Target, a Fis family transcriptional regulator from Burkholderiaceae: MSSRRGGARVSRPRKPLTKAMLLPMDQASVRQQSLNFHLALVACRDGHGNGHLFNELMRTVYLAWFLQQDGFGSEPVGRFKAAEIAVEAALELAHAANEWVLAEDAVPVFESLLALHDAQLATVPLHKIISAEHRLRQFLGGTASSPVPDVDPDGMA

Starting binder, a 116-residue nanobody: QVQLVESGGGLVQPRGSLRLSCAASGFTFNIKYTSWYRQAPGKEREMVSTISRDASLINYSDSVKGRFTISRDNAKNTVYLHMNSLKPEDTAVYYCNAFTRVESPWGQGTQVTVSS

Predicted complex (target, then binder):
């Protein structure tokens, strides 16, 4: 139940964020999410991955990307693209040969991006996390193949 | 979001045939693979067949190779599984799965029963 006064003369303030949304997520929730995506990496590294776990890894990378675009982090854009390429390769192998494993040389890429996301979850106001989740949903509803821009190898050197 | 609806299941005699359909709707642009899985009572869900969006990758489990054929109709956003030479061990609920990088939704399943 809310009241909203229309017209240009009198208007109810529309959207102060709650105090909880101006603060980072609580520590227990941060630890649980961190555990979930780090365990997903371990499973995919060790050949115990599945489609859900690879989806969780890629979702985490895209959320980290959106938060970095909001000013929270400084990883090279090529690192996000490398993670995306690695997941694409793993999904191809999984569907061609039923082997659900992340390539060994991709593990450090995910380790750095998951560490970035750990820091983001610990420090970023909750409403920014919610905004990043909204942008992921917007990407999923559109026709772009990736939210991360392509990297020209010569241009990134 | 992507929604998947399976159809075409039923009761069939051994050595008979069925054709299953998996119709995709919603935000289908990012689907890269569509797969059929099956789950018999008391067993884990297992892969049956998979097809990529452009049909350049097609795969079958050893238990169905030579008997089942997967195909797609892009105009209808539908993937088919044509099952021939059906055996009692093919009895299961058949599930359709779509794979993107960030989600892998499942359909509700369609029952296939092969009995004498």
């Amino acid at each position: 139940m809310s009241s909203r006064r229309g017209g240009a003369r009198v208007s109810r303030p529309r959207k102060p964020l709650t105090k909880a949304m101006l603060l980072p997520m609580d520590q227990a929730s941060v630890r649980q999410q961190s555990l979930n995506f780090h365990l997903a990496l371990v499973a995919c590294r060790d050949g115990h991955g599945n489609g859900h776990l690879f989806n969780e890894l890629m979702r985490t990378v895209y959320l980290a990307w959106f938060l970095q675009q909001d000013g929270f982090g400084s990883e090279p854009v090529g690192r996000f693209k490398a993670a995306e390429i690695a997941v694409e390769a793993a999904l191809e192998l999984a569907h061609a040969a039923n082997e659900w494993v992340l390539a060994e040389d991709a593990v450090p890429v995910f380790e750095s991006l998951l560490a970035l996301h750990d820091a983001q979850l610990a420090t970023v106001p909750l409403h920014k996390i919610i905004s990043a989740e909204h942008r992921l949903r917007q990407f999923l509803g559109g026709t772009a193949s990736s939210p991360v821009p392509d990297v020209d190898p010569d241009g990134m050197a | 979001q992507v929604q998947l609806v399976e159809s075409g299941g039923g009761l069939v005699q051994p050595r008979g045939s069925l054709r299953l359909s998996c119709a995709a709707s919603g935000f289908t642009f990012n689907i890269k693979y569509t797969s059929w899985y099956r789950q018999a009572p008391g067993k884990e869900r297992e892969m049956v067949s998979t097809i990529s969006r452009d049909a350049s990758l097609i795969n079958y489990s050893d238990s169905v190779k030579g008997r089942f054929t997967i195909s797609r109709d892009n105009a209808k956003n539908t993937v088919y599984l044509h099952m021939n030479s059906l055996k009692p061990e093919d009895t299961a609920v058949y599930y359709c799965n779509a794979f993107t990088r960030v989600e892998s939704p499942w359909g509700q399943g369609t029952q296939v029963t092969v009995s004498s």

The site is largely helical. The binder's CDR3 lies against target Asn55, Met58, Tyr62, Glu84 and Glu88, while CDR2 meets His95 and Ala96. CDR1 reaches target Glu88, Leu91, His95 and the stretch from Leu140 to Thr143. Numbering is sequential along each chain and follows no antibody scheme. All structures and binding effects described here are computed, not measured.

## Trial 1: F29Y and E103D

The binding outlook for F29Y with E103D is likely neutral. Binder residue 29 rests against target Thr143 with either ring, and residue 103 only grazes target Asn55 with either acid. Both edits conserve the local chemistry, and the starting design remains the incumbent.

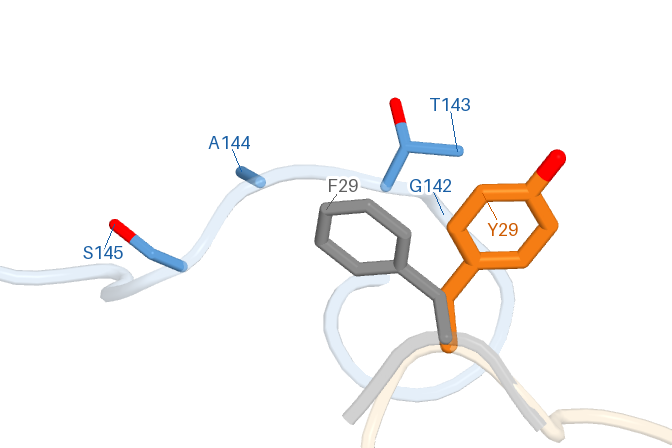
F29Y beside target Gly142 to Ser145, with the old side chain in gray, the new one in orange and target residues in blue. Each close-up shows one of several predicted models, with close polar atoms joined by dashes; the text goes by what most predictions agree on, which may be fewer bonds.

## Trial 2: Y33L and E103Q

With Y33L and E103Q, the binder is predicted to bind far more weakly than the incumbent. Binder Tyr33 spans target Leu91 and His95, whereas leucine reaches only His95. Binder Gln103 gains contact with target Leu140. Reduced coverage of the helix may be responsible, but the two edits are not separated.

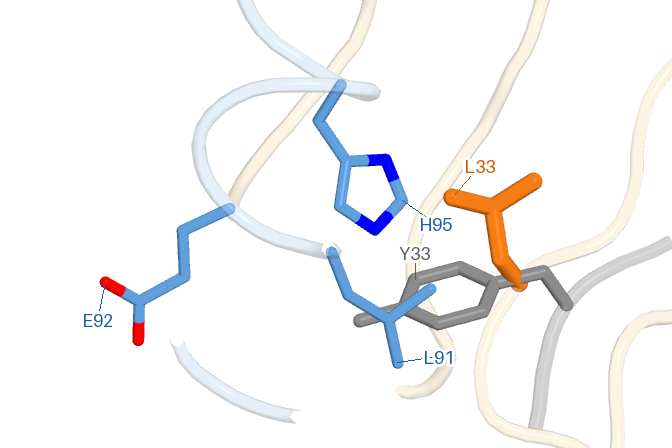
Y33L with target Leu91, Glu92 and His95.

## Trial 3: K32N and V102Q

The K32N and V102Q variant probably binds much worse. In the incumbent, Lys32 forms a salt bridge with target Glu88, and Val102 nestles among target Met58, Tyr62 and Leu140. The variant cannot be placed reliably, so its contacts are unknown. Removing the charge and putting an amide into a hydrophobic patch could both contribute.

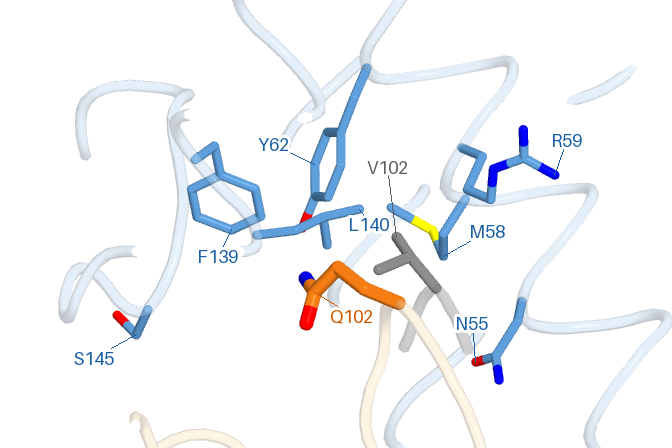
V102Q with target residues including Met58, Tyr62 and Leu140.

## Trial 4: Y33Q and R101Y

With Y33Q and R101Y in place, the binder is expected to underperform the incumbent by a wide margin. Binder Gln33 only brushes target Leu91 and His95. Binder Tyr101 hydrogen-bonds to target Glu88 but lacks arginine's salt bridges to Glu84 and Glu88, and the bridge from binder Lys32 also disappears. Lost packing and lost charge pairing are both plausible causes.

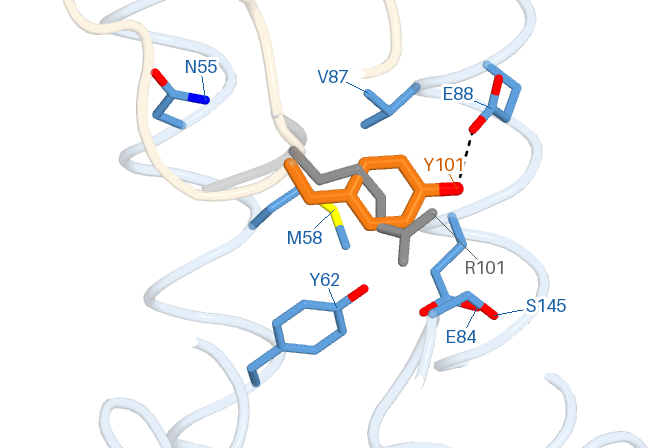
R101Y with target Met58, Tyr62, Glu84 and Glu88.

## Trial 5: Y33S and R101N

For Y33S with R101N, the predicted effect on binding is unfavorable. Binder Ser33 hydrogen-bonds to target His95 but leaves Leu91. Binder Asn101 retains target Asn55, Met58 and Tyr62 while giving up arginine's salt bridges. This trial cannot assign the loss to either edit.

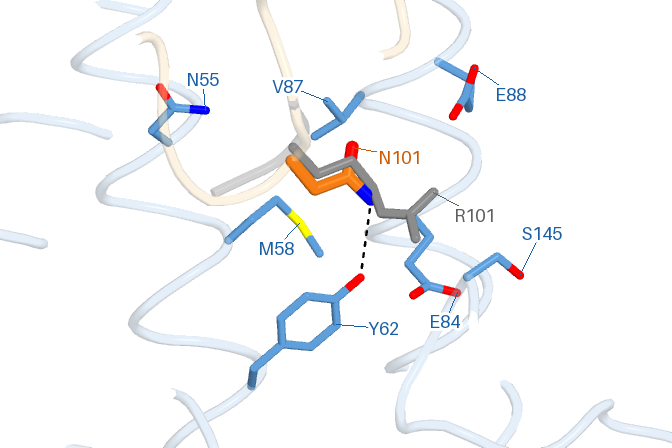
R101N with target Asn55, Met58, Tyr62, Glu84 and Glu88.

## Trial 6: K32G

Should K32G be adopted, the target is expected to be held far more weakly. Glycine makes no stable contact where lysine lies against target Glu88 and pairs with its charge. That pairing appears important, although glycine may also loosen CDR1.

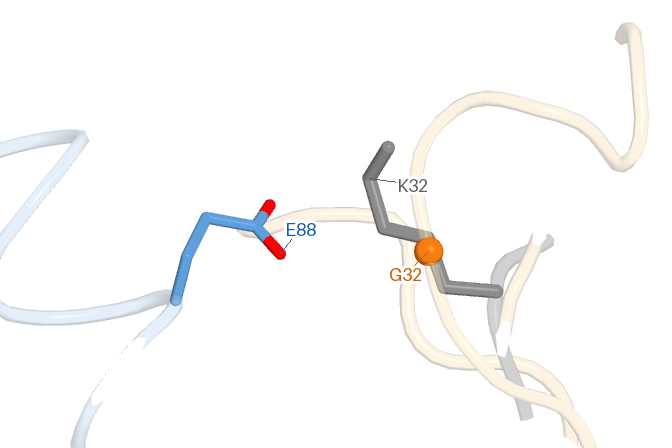
K32G with target Glu88.

## Trial 7: F99L

The binding outlook for F99L is likely negative. Binder Phe99 touches target Gly51, His95 and Trp100, whereas leucine touches Leu91 and His95. Binder Ser104 also loses a hydrogen bond to target Asn55, a polar contact that leucine's side chain cannot replace, which may contribute.

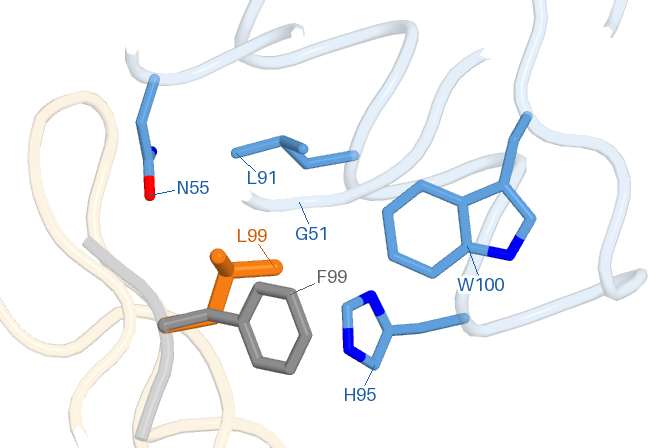
F99L with target Gly51, Asn55, Leu91, His95 and Trp100.

## Trial 8: F99L and T100H

The binder carrying F99L and T100H is predicted to bind far more weakly than the incumbent. Binder Leu99 meets target Leu91, His95 and Trp100, and binder His100 keeps threonine's backbone hydrogen bond to target Asn55. The drop exceeds that of F99L alone, which implicates histidine, though the contacts do not show why.

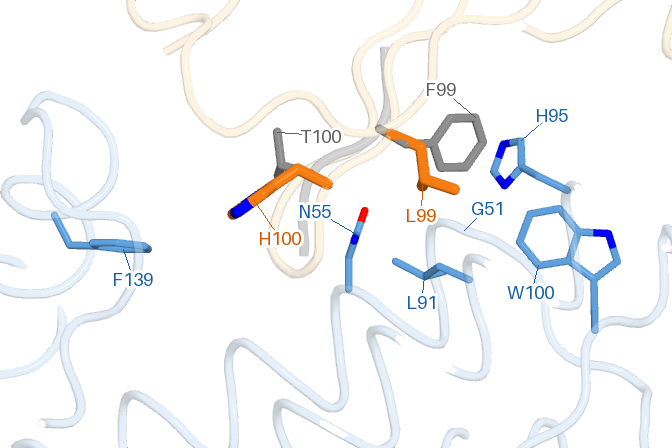
F99L and T100H with target Asn55, Leu91, His95, Trp100 and Phe139.

## Trial 9: F99Q

The F99Q variant probably binds the target better. Like leucine in trial 7, glutamine trades target Gly51 and Trp100 for Leu91 while keeping His95, but it also hydrogen-bonds to Asn55. The backbone of binder Glu103 gains a bond to the same asparagine. This suggests that the position benefits from a side chain that packs and offers a polar tip. F99Q is carried forward in the new incumbent.

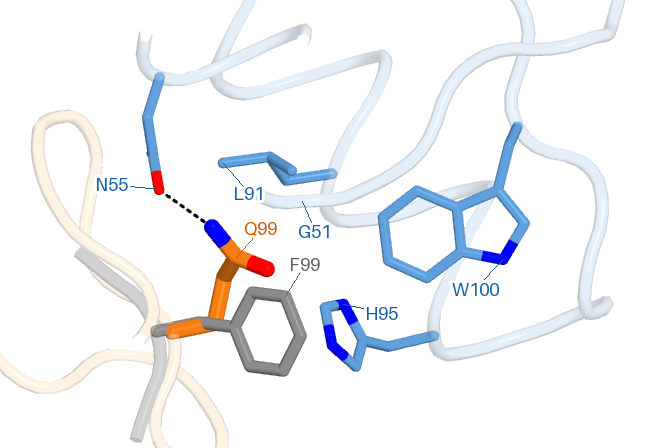
F99Q with target Gly51, Asn55, Leu91, His95 and Trp100.

## Trial 10: T50K and R101H

With T50K and R101H in place, predicted binding falls far below the incumbent's. Binder Lys50 loses threonine's contact with target His95. Binder His101 touches only target Ser145, abandoning arginine's network with Asn55, Met58, Tyr62, Glu84 and Glu88. The whole binder shifts, and either edit could be the cause.

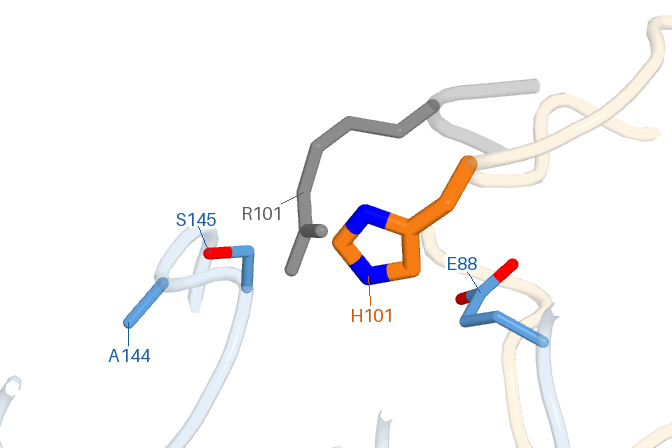
R101H with target Glu88, Ala144 and Ser145, the old binder overlaid on the new pose.

## Trial 11: F29S

For F29S, the predicted effect is neutral. The incumbent's Phe29 only skims target Thr143, and serine makes no lasting contact, so the ring appears dispensable. The incumbent is unchanged.

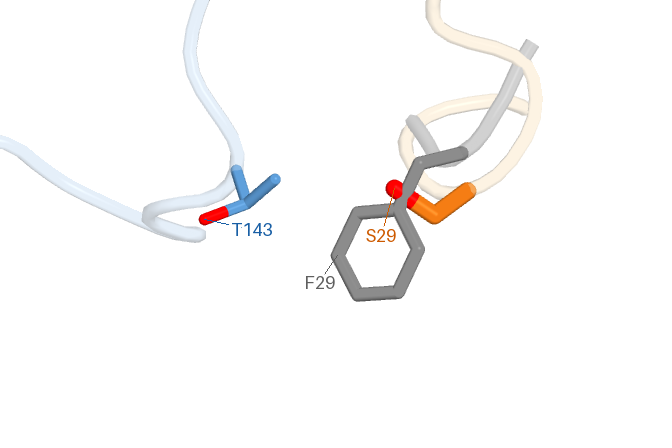
F29S with target Thr143.

## Trial 12: L57Y and S104H

Adopting L57Y and S104H is expected to weaken the hold on the target greatly. Binder Tyr57 keeps leucine's contacts with target His95 and Ala96 and bonds to the His95 backbone, but binder Asn59 loses its bonds to both residues' backbones. Binder His104 retains a backbone bond to target Asn55. The larger ring may displace Asn59, although S104H could share the responsibility.

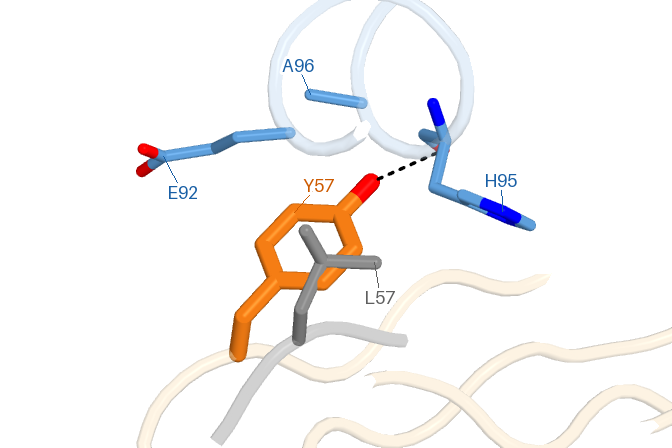
L57Y with target Glu92, His95 and Ala96.

## Trial 13: N30H and R101N

The binding outlook for N30H with R101N is likely positive. Binder Asn30 hardly reaches the target, whereas histidine lies against target Phe139 and Leu140 and hydrogen-bonds to their backbones and that of Gly142. Binder Asn101 gives up the salt bridges but hydrogen-bonds to target Glu88 and retains Asn55, Met58 and Tyr62. A new CDR1 anchor plausibly combines with a largely preserved CDR3 network, though neither edit is tested alone. Both join F99Q in the incumbent.

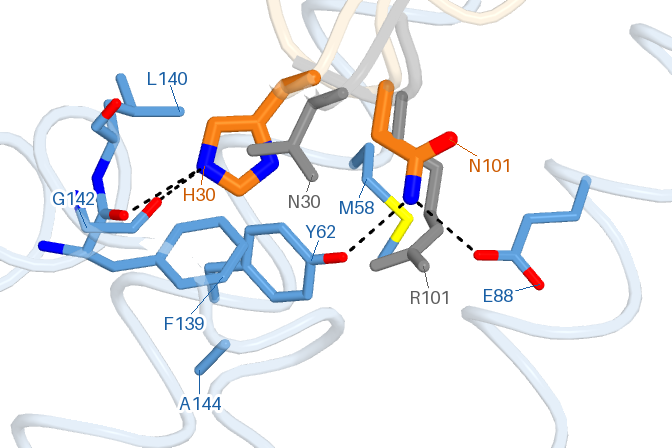
R101N and N30H with target Met58, Tyr62, Glu88, Phe139, Leu140 and Gly142.

## Trial 14: L57W and T100V

With L57W and T100V, the binder is predicted to bind much more weakly than the incumbent. Binder Trp57 touches target His95 and Ala96, as leucine does. Binder residues 100 and 101 both lose their backbone bonds to target Asn55, and Asn101 leaves target Met58 for Phe139 and Leu140. This rearrangement of CDR3 may explain the loss, but it cannot be traced to one edit.

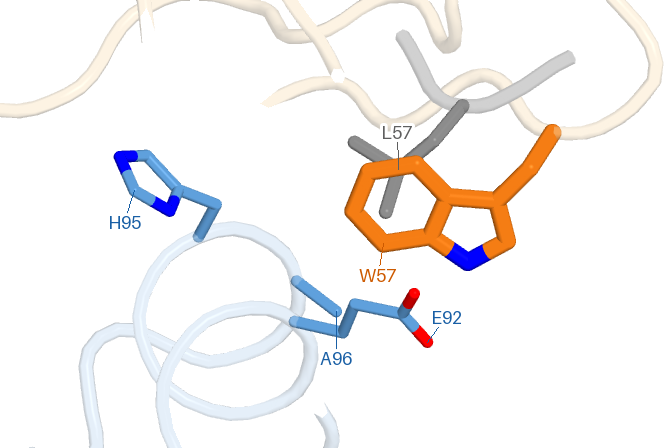
L57W with target Glu92, His95 and Ala96.

## Trial 15: F27W

The F27W variant probably binds about as well as the incumbent. Tryptophan keeps phenylalanine's contacts with target Leu140 and Gly141 and exchanges Gly142 for Arg137. The larger ring seems to fit without benefit, and the edit is not retained.

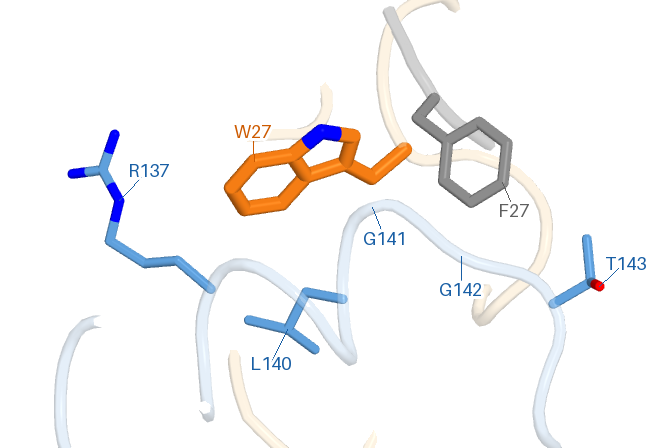
F27W with target Arg137 and Leu140 to Thr143.

## Trial 16: V102I

With V102I in place, the binder is expected to match the incumbent. Isoleucine preserves valine's packing against target Met58, Tyr62 and Leu140, reaches Arg59 and Leu136, and adds a backbone bond to Arg59. The extra contacts bring no evident gain, so valine stays.

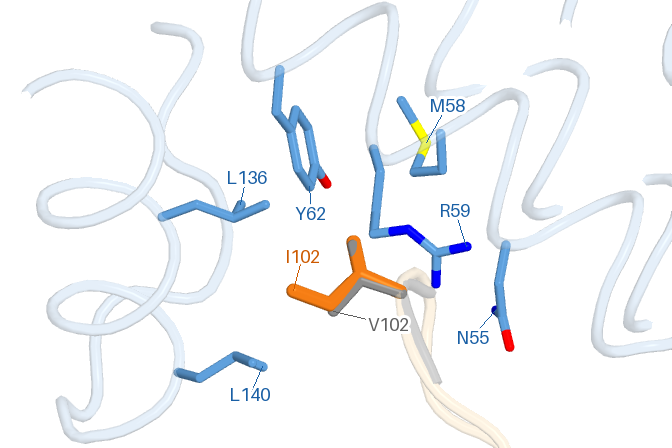
V102I with target Met58, Arg59, Tyr62, Leu136 and Leu140.

## Trial 17: Y33T

For Y33T, the predicted effect is unfavorable. Threonine gains a hydrogen bond to target His95 but loses tyrosine's contact with Leu91. This single edit supports the inference that spanning both residues matters more than an added polar bond, and Tyr33 stays in the binder.

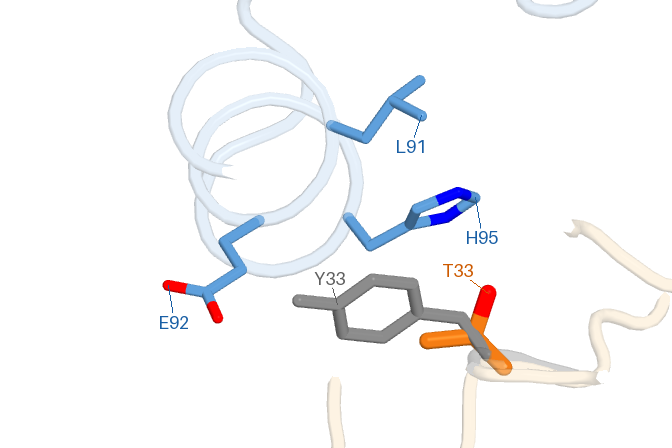
Y33T with target Leu91, Glu92 and His95.

## Final design and target preferences

The best design carries N30H, F99Q and R101N: QVQLVESGGGLVQPRGSLRLSCAASGFTFHIKYTSWYRQAPGKEREMVSTISRDASLINYSDSVKGRFTISRDNAKNTVYLHMNSLKPEDTAVYYCNAQTNVESPWGQGTQVTVSS

It is predicted to bind far better than the starting design, and its interface is modelled with confidence.

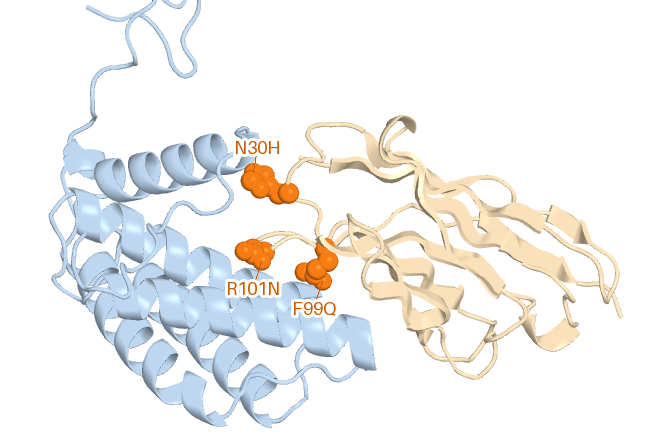
The final complex, with the target in pale blue, the binder in pale orange and the side chains changed by N30H, F99Q and R101N as orange spheres.

In CDR1, the predictions favor a positive charge at binder position 32 facing target Glu88, and a tyrosine at 33 spanning target Leu91 and His95. In CDR3, they favor glutamine at 99 over phenylalanine or leucine, a branched hydrophobic residue at 102 against target Met58, Tyr62 and Leu140, and a backbone positioned to bond with target Asn55. Binder His30, bonding to the backbone around target Leu140, is favored together with binder Asn101, bonding to target Tyr62 and Glu88. Binder position 27 accepts either ring tried, and 29 tolerates even serine.

The predictions disfavor removing binder Lys32 or shrinking Tyr33. On the weaker evidence of paired edits, they also disfavor lysine at binder position 50, large rings at 57, replacing Thr100, tyrosine or histidine at 101, glutamine at 102 and histidine at 104. The favored designs keep binder Thr50, Leu57 and Asn59 seated around target His95 and add hydrogen bonds while preserving the main packing contacts.